A phenylalanine sits on a helix of the bacterial addiction module toxin RelE, offering its aromatic ring to a binder. Around it lies a mix of charged, polar and hydrophobic residues, and facing it is a 64-residue minibinder.

Target sequence: MRPERPLLWVASSKRDYREFPSRVQDGFGFELYLAQTGQHPPSAKPLRGFGSGTLELVEDFDGDTYRTVYTVRFGEAIYVLHAFKKKSKRGIKTPQSDIDLIRRRLRDAEQDHAQRFKKESKR

Starting binder: MTEEERKEEITKELAAALGLGGEQDIKDIRYFFSFYSAEEISKMSMEKRAKSFKEFLKFLKAQQ

The two are predicted to dock like this:
């Protein structure tokens, strides 16, 4: 048995991800593949303020830092919420605008999950 | 020894362990290892390195 959860992309997250250098896409793609098979991606860390089920992948490439945030909170699928390049030089904190976007898209993912996987909606 | 030199040594060891000697094989191992620090690679057993490398190649092939 080799279960592989589907990878679902919220809003523009796939388009934003596709703007990354190909090497970054390969690295994150492999880590997301590992997550789909129930394995822990090497760079994955819980995103601060979002509980243990929402994680951030990090890749440094050619002087830039890239990030991809996904959630496994909704069992049947992995939702990619946001892919972005960090421009801040003031530390490793995720900018508030990215945090707000991730929070909004987490709500979108919850709604999609409820609609897409409704088999448990009845008592 | 530099991080790059350590990775190159491990690259040659993995290639030998897998019976790989082609130029493309070495390039593939280098590409896989470029996603890890030398410290991370050093903590892996040779068995883990080989398994993870093969899984990475499977992933890349599936993307095509």
């Amino acid at each position: 048995m080799r279960p592989e959860r589907p990878l679902l992309w919220v809003a523009s997250s796939k388009r934003d991800y596709r703007e990354f250098p190909s090497r970054v896409q390969d690295g994150f793609g492999f880590e997301l593949y590992l997550a789909q098979t129930g394995q822990h991606p090497p760079s994955a860390k819980p995103l601060r303020g979002f509980g243990s089920g929402t994680l951030e992948l990090v890749e440094d490439f050619d002087g830039d830092t890239y990030r991809t945030v996904y959630t496994v909170r909704f069992g049947e699928a992995i939702y990619v919420l946001h892919a972005f390049k960090k421009k801040s030089k003031r530390g490793i904190k995720t900018p508030q605008s990215d945090i707000d976007l991730i929070r909004r898209r987490l709500r979108d993912a919850e709604q999609d999950h409820a609609q897409r996987f409704k088999k448990e909606s009845k008592r | 020894m530099t991080e790059e030199e350590r990775k190159e040594e491990i690259t040659k060891e993995l290639a030998a362990a897998l019976g790989l000697g082609g130029e493309q094989d070495i390039k593939d191992i280098r590409y896989f290892f470029s996603f890890y620090s030398a410290e991370e690679i050093s903590k892996m057993s040779m068995e883990k390195r080989a398994k993870s490398f093969k899984e990475f190649l499977k992933f890349l092939k599936a993307q095509q």

All structures and binding outcomes here are computed predictions, with nothing measured in a lab. That ring is the target's Phe30, and the binder meets the site mainly through its second and fourth helices. Each round makes one change to the running best, which is initially the starting binder.

### Round 1: F56I

The binder's Phe56, on helix 4, rests against target Phe30. Does F56I strengthen binding?

Result: No, predicted binding gets far weaker, and Phe56 stays.

The variant cannot be placed reliably on the target, so there are no new contacts to read. Isoleucine branches close to the backbone and may fit this spot poorly despite being hydrophobic.

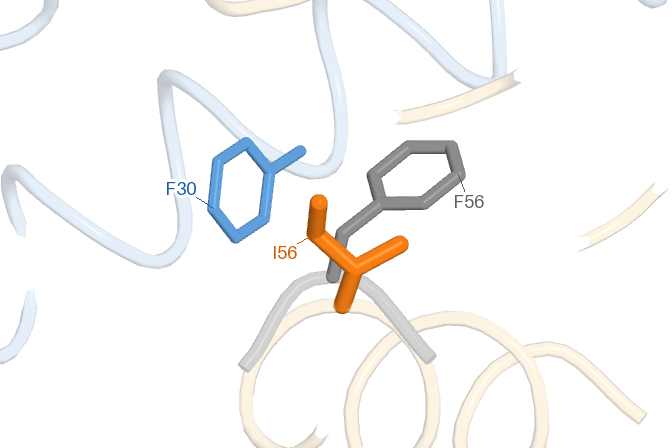
F56I beside target Phe30, with the old side chain in gray, the new one in orange and the target in blue. The close-ups each come from a single predicted structure, whose polar contacts are dashed; the description keeps to bonds found in a majority of the models.

### Round 2: L60Y

Further along helix 4, Leu60 touches target Asp26. After L60Y, how well does this binder bind?

Result: Much less well than before, according to the prediction. Leu60 remains.

Again, no trustworthy arrangement of the complex emerges. Tyrosine's larger ring might crowd its surroundings, but there are no contacts to confirm that.

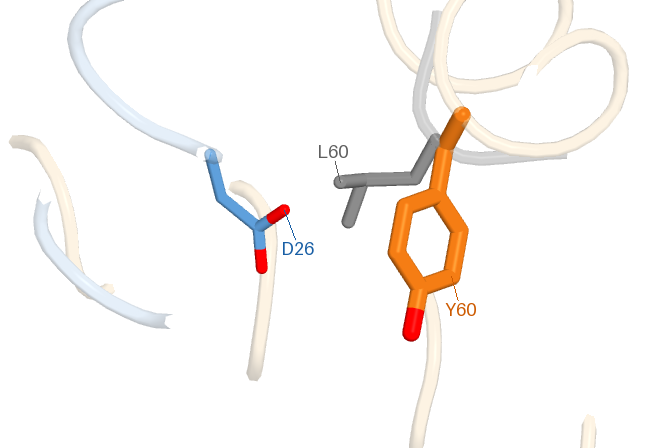
L60Y beside target Asp26.

### Round 3: E55L

Glu55, on the binder's helix 4, lies against target Tyr33. Does E55L favour or disfavour binding?

Result: It favours predicted binding, and E55L joins the running best.

Leu55 keeps the Tyr33 contact and also reaches target Phe30. A hydrophobic side chain plausibly fits against these rings better than the long, flexible glutamate does.

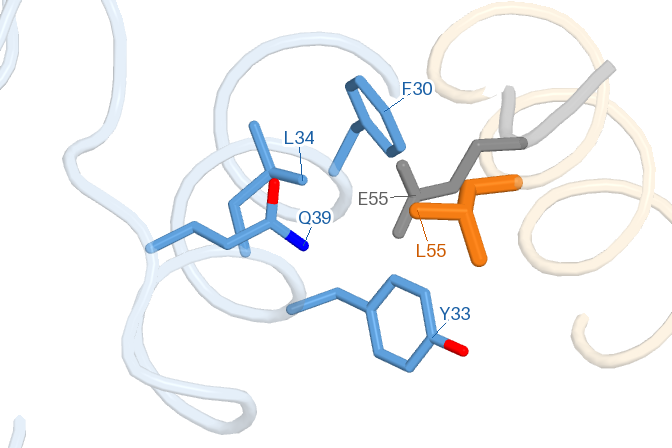
E55L among target Phe30, Tyr33, Leu34 and Gln39.

### Round 4: F59A

Phe59, also on helix 4, covers target Asp26, Gly29, Phe30 and Tyr33. Which bin does F59A belong in: stronger binder, weaker binder or no change?

Result: Weaker binder, as modelled. The change is dropped.

Ala59 still touches Phe30 and Tyr33 but falls short of Asp26 and Gly29. The binder's Lys58 picks up Tyr33, while its Leu55 loses Phe30. Glycine leaves a shallow hollow on a helix, which a ring can probably cover far better than a methyl group.

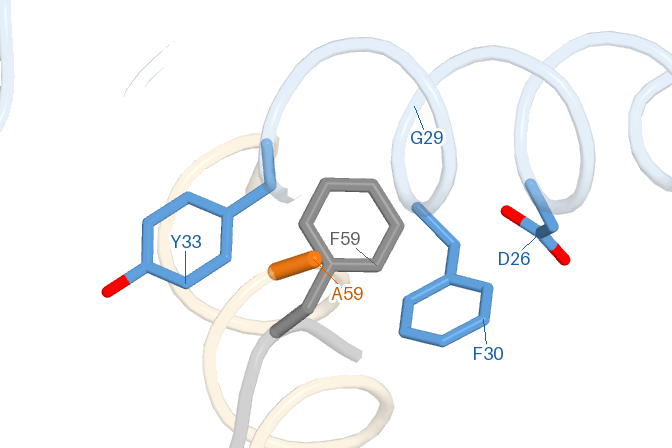
F59A facing target Asp26, Gly29, Phe30 and Tyr33.

### Round 5: L55H

The binder's Leu55 contacts target Phe30 and Tyr33. Is the L55H variant a stronger or weaker binder than the running best?

Result: Far weaker in the prediction, so Leu55 stays.

His55 touches both rings and even adds a hydrogen bond to Tyr33, so the contacts do not explain the drop. An extra hydrogen bond is no guarantee of a better design.

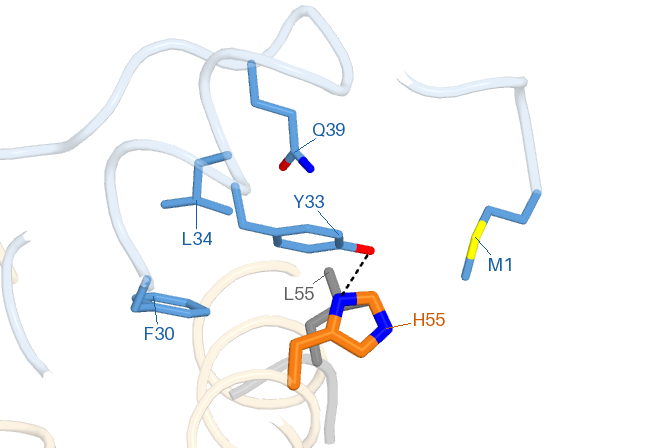
L55H among target Met1, Phe30, Tyr33, Leu34 and Gln39.

### Round 6: F59W

The binder's Phe59 still spans target Asp26, Gly29, Phe30 and Tyr33. Does F59W strengthen binding?

Result: Yes, it strengthens predicted binding and is carried forward.

Trp59 meets the same residues. Its broader ring likely covers the surface around Gly29 more fully, which fits the order seen here: alanine, then phenylalanine, then tryptophan.

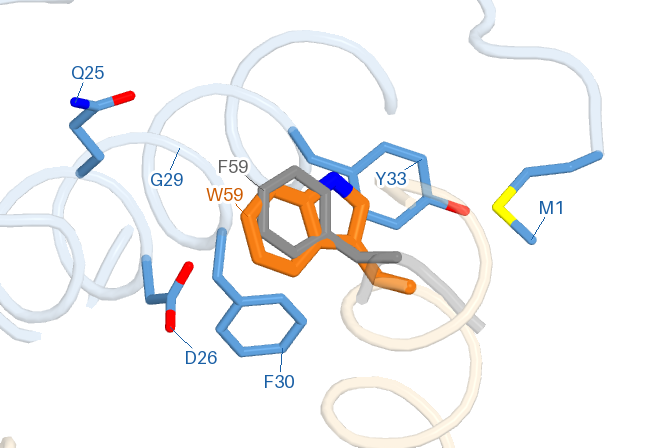
F59W with nearby target residues, including Asp26, Gly29, Phe30 and Tyr33.

### Round 7: S52L

Ser52, on the binder's helix 4, only grazes target Phe30. How well does the binder bind after S52L?

Result: Probably better than before, the prediction says. S52L is kept.

Leu52 reaches target Leu34, although the binder's Leu60 loses contact with target Asp26. The likely gain is hydrophobic packing where the small, polar serine offers little.

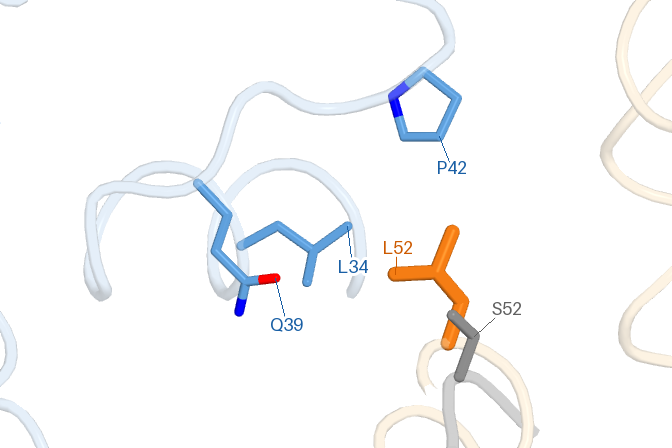
S52L near target Leu34, Gln39 and Pro42.

### Round 8: F32L

On helix 2, the binder's Phe32 now makes only glancing contact with target Phe30. Does F32L favour or disfavour binding?

Result: It favours modelled binding and enters the running best.

Leu32 settles against Phe30, as do the binder's Phe35 and Leu52, and its Lys51 gains a hydrogen bond to target Gln39. The smaller side chain may let both helices close more snugly around the target's ring.

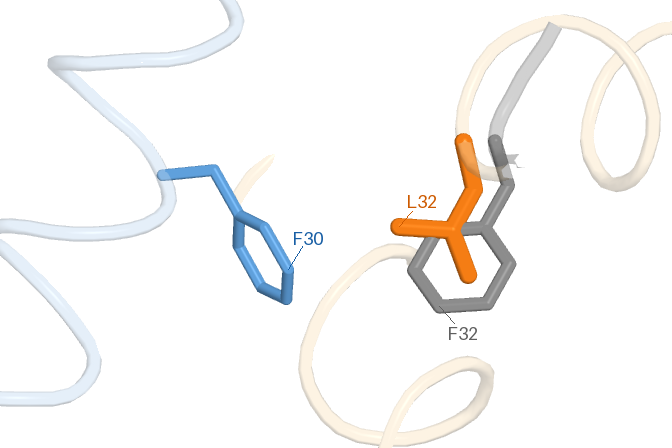
F32L beside target Phe30.

### Round 9: F56L

The binder's Phe56 continues to lean on target Phe30. Does F56L count as stronger binder, weaker binder or no change?

Result: No change to speak of in predicted binding. Phe56 is retained.

Leu56 holds on to Phe30, but the binder shifts: its Phe35 gains target Glu31, and its Tyr31 lets go of target Arg23 and Asp26. The contrast with isoleucine suggests that shape matters more than aromaticity here, though the two changes are made in different backgrounds.

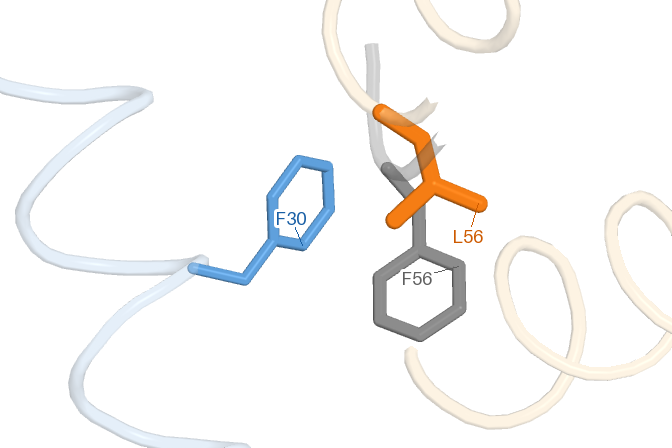
F56L beside target Phe30.

### Round 10: F35W

Phe35, on the binder's helix 2, lies across target Arg23, Asp26, Gly27 and Phe30. Is the F35W variant stronger or weaker than the running best?

Result: Neither, it is predicted to be about on par. Phe35 stays.

Trp35 covers Asp26, Gly27 and Phe30, reaches target Glu59, and trades packing against Arg23 for a hydrogen bond to its backbone. Either ring seems broad enough for this patch.

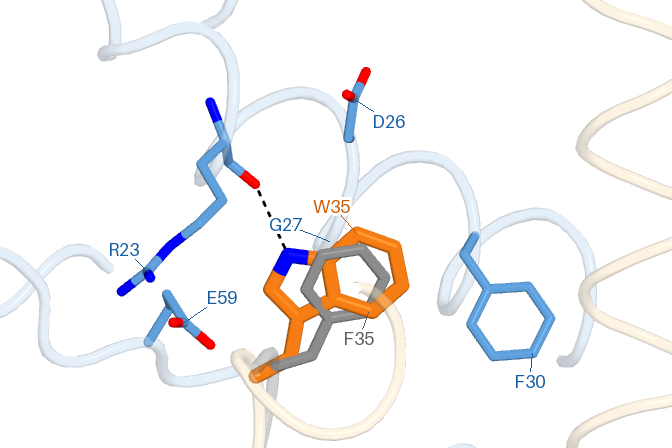
F35W facing target Arg23, Asp26, Gly27, Phe30 and Glu59.

### Round 11: L52V

The binder's Leu52 now sits against target Phe30 and Pro42. Does L52V strengthen binding?

Result: No, computed binding stays about the same, and Leu52 remains.

The shorter valine keeps Phe30 and gives up Pro42. A modest hydrophobic side chain appears sufficient here, even without leucine's reach.

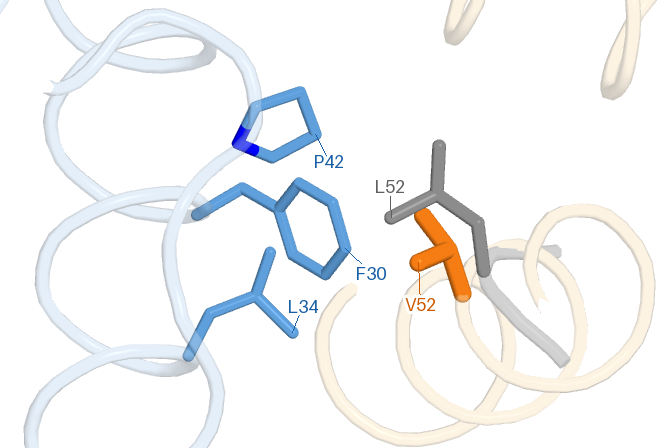
L52V near target Phe30, Leu34 and Pro42.

### Round 12: Y36L

Tyr36, in the binder's loop after helix 2, touches target Glu31 and Pro42 and forms a hydrogen bond with Glu31. After Y36L, how well does this binder bind?

Result: Probably less well than before, by the prediction. Tyr36 is kept.

Leu36 retains only Pro42. Elsewhere, binder Phe35 loses target Phe30, and binder Lys51 loses its bond to target Gln39. Tyrosine's ring and hydroxyl may steady this edge of the interface in a way leucine cannot.

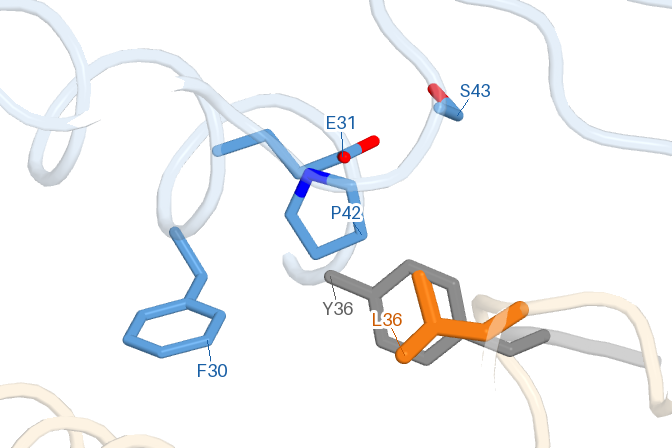
Y36L near target Phe30, Glu31, Pro42 and Ser43.

### Round 13: L32V

The binder's Leu32 nestles against target Phe30. Does L32V favour or disfavour binding?

Result: It does neither in the prediction, so Leu32 stays.

Val32 hardly reaches Phe30, and the binder repositions. Its Phe35 gains target Glu31 and Pro42 and its Lys48 hydrogen-bonds to target Gln39, while its Tyr31 leaves target Arg23 and Asp26. The gains may offset the losses.

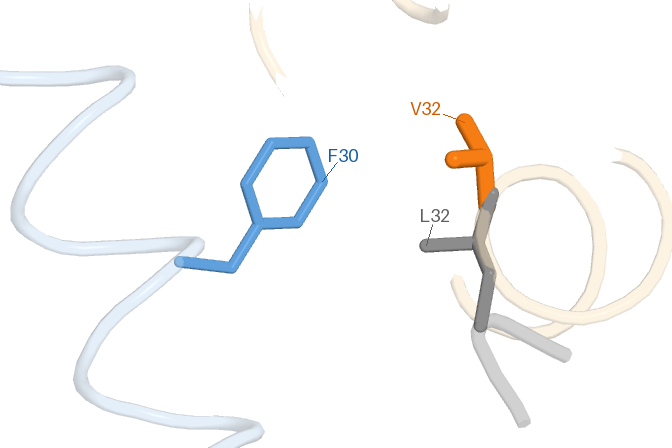
L32V beside target Phe30.

### Round 14: L55D

The binder's Leu55 now touches target Met1, Phe30 and Leu34. Where does L55D fall: stronger binder, weaker binder or no change?

Result: Essentially no change in modelled binding. Leu55 is retained.

Asp55 keeps Phe30 and Leu34 and hydrogen-bonds to target Gln39, while the binder's Lys51 loses its own bond there. A polar partner within reach may compensate for the charge. Hydrophobicity alone therefore cannot explain this position.

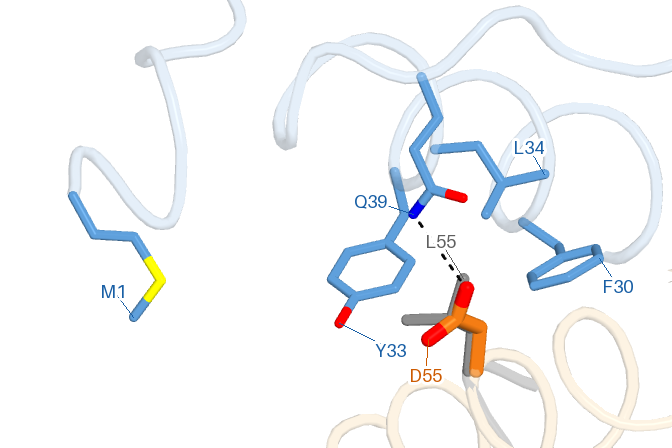
L55D among target Met1, Phe30, Tyr33, Leu34 and Gln39.

### Round 15: F35L

The ring of the binder's Phe35 covers target Arg23, Asp26, Gly27 and Phe30. Is the F35L variant a stronger or weaker binder than the running best?

Result: Weaker, by a large predicted margin. The change is dropped.

Leu35 touches only Gly27. Since tryptophan is tolerated, this stretch of target helix probably needs a broad, flat side chain that lies over the glycine and reaches its neighbours.

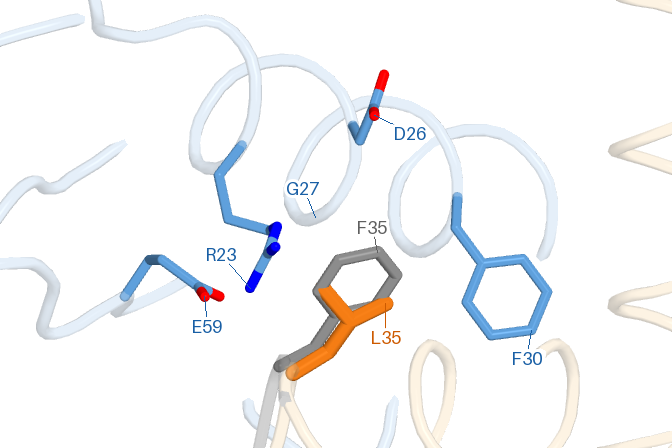
F35L facing target Arg23, Asp26, Gly27, Phe30 and Glu59.

### Round 16: Y31L

Tyr31, on the binder's helix 2, rests against target Arg23 and Asp26 and hydrogen-bonds to Asp26. Does Y31L strengthen binding?

Result: No, predicted binding gets far weaker. Tyr31 stays.

Leu31 finds no lasting contact with the target. Binder Leu32 loses target Phe30 and binder Leu52 loses target Pro42, though binder Tyr36 gains Phe30. Tyrosine likely suits this charged patch better, but its contacts also vanish in rounds 9 and 13 without clear cost, so the wider loosening may matter too.

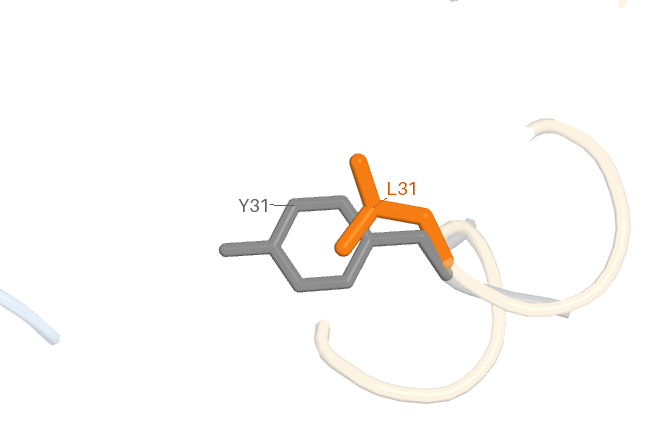
Y31L, with the old binder laid onto the new pose.

### What this target wants from a binder

The best design overall carries E55L, F59W, S52L and F32L. It is predicted to bind far better than the start, with a confidently modelled interface.

Final binder: MTEEERKEEITKELAAALGLGGEQDIKDIRYLFSFYSAEEISKMSMEKRAKLFKLFLKWLKAQQ

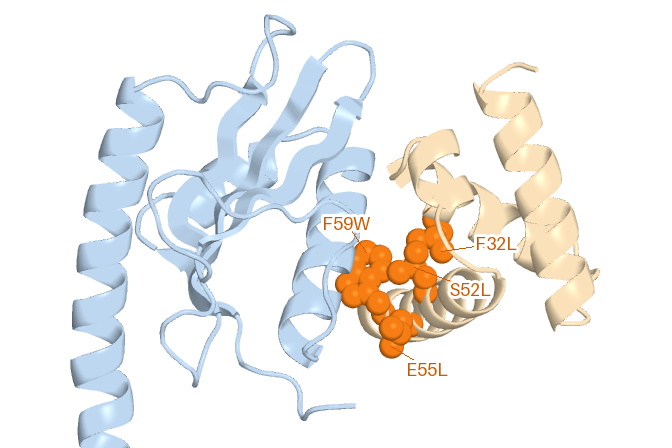
The whole final complex, with the target in pale blue, the binder in pale orange and the side chains that differ from the start as orange spheres.

The predictions favour a hydrophobic collar around target Phe30, including binder positions 32, 52, 55 and 56. Leucine or valine serves at 32 and 52, and phenylalanine or leucine at 56. Position 55 takes leucine, with aspartate about level in the final background.

Beside that collar, they favour broad aromatic rings over the target's helical glycines: phenylalanine or tryptophan at binder position 35 over Gly27, and tryptophan at 59 over Gly29. At the polar edges, they favour the binder's Tyr31 and Tyr36, hydrogen-bonded to target Asp26 and Glu31 respectively.

On the binder, the predictions argue against leucine at 31, 35 or 36, alanine at 59, histidine at 55, isoleucine at 56 and tyrosine at 60. The fit of each side chain appears to count for more than added bulk or an extra hydrogen bond.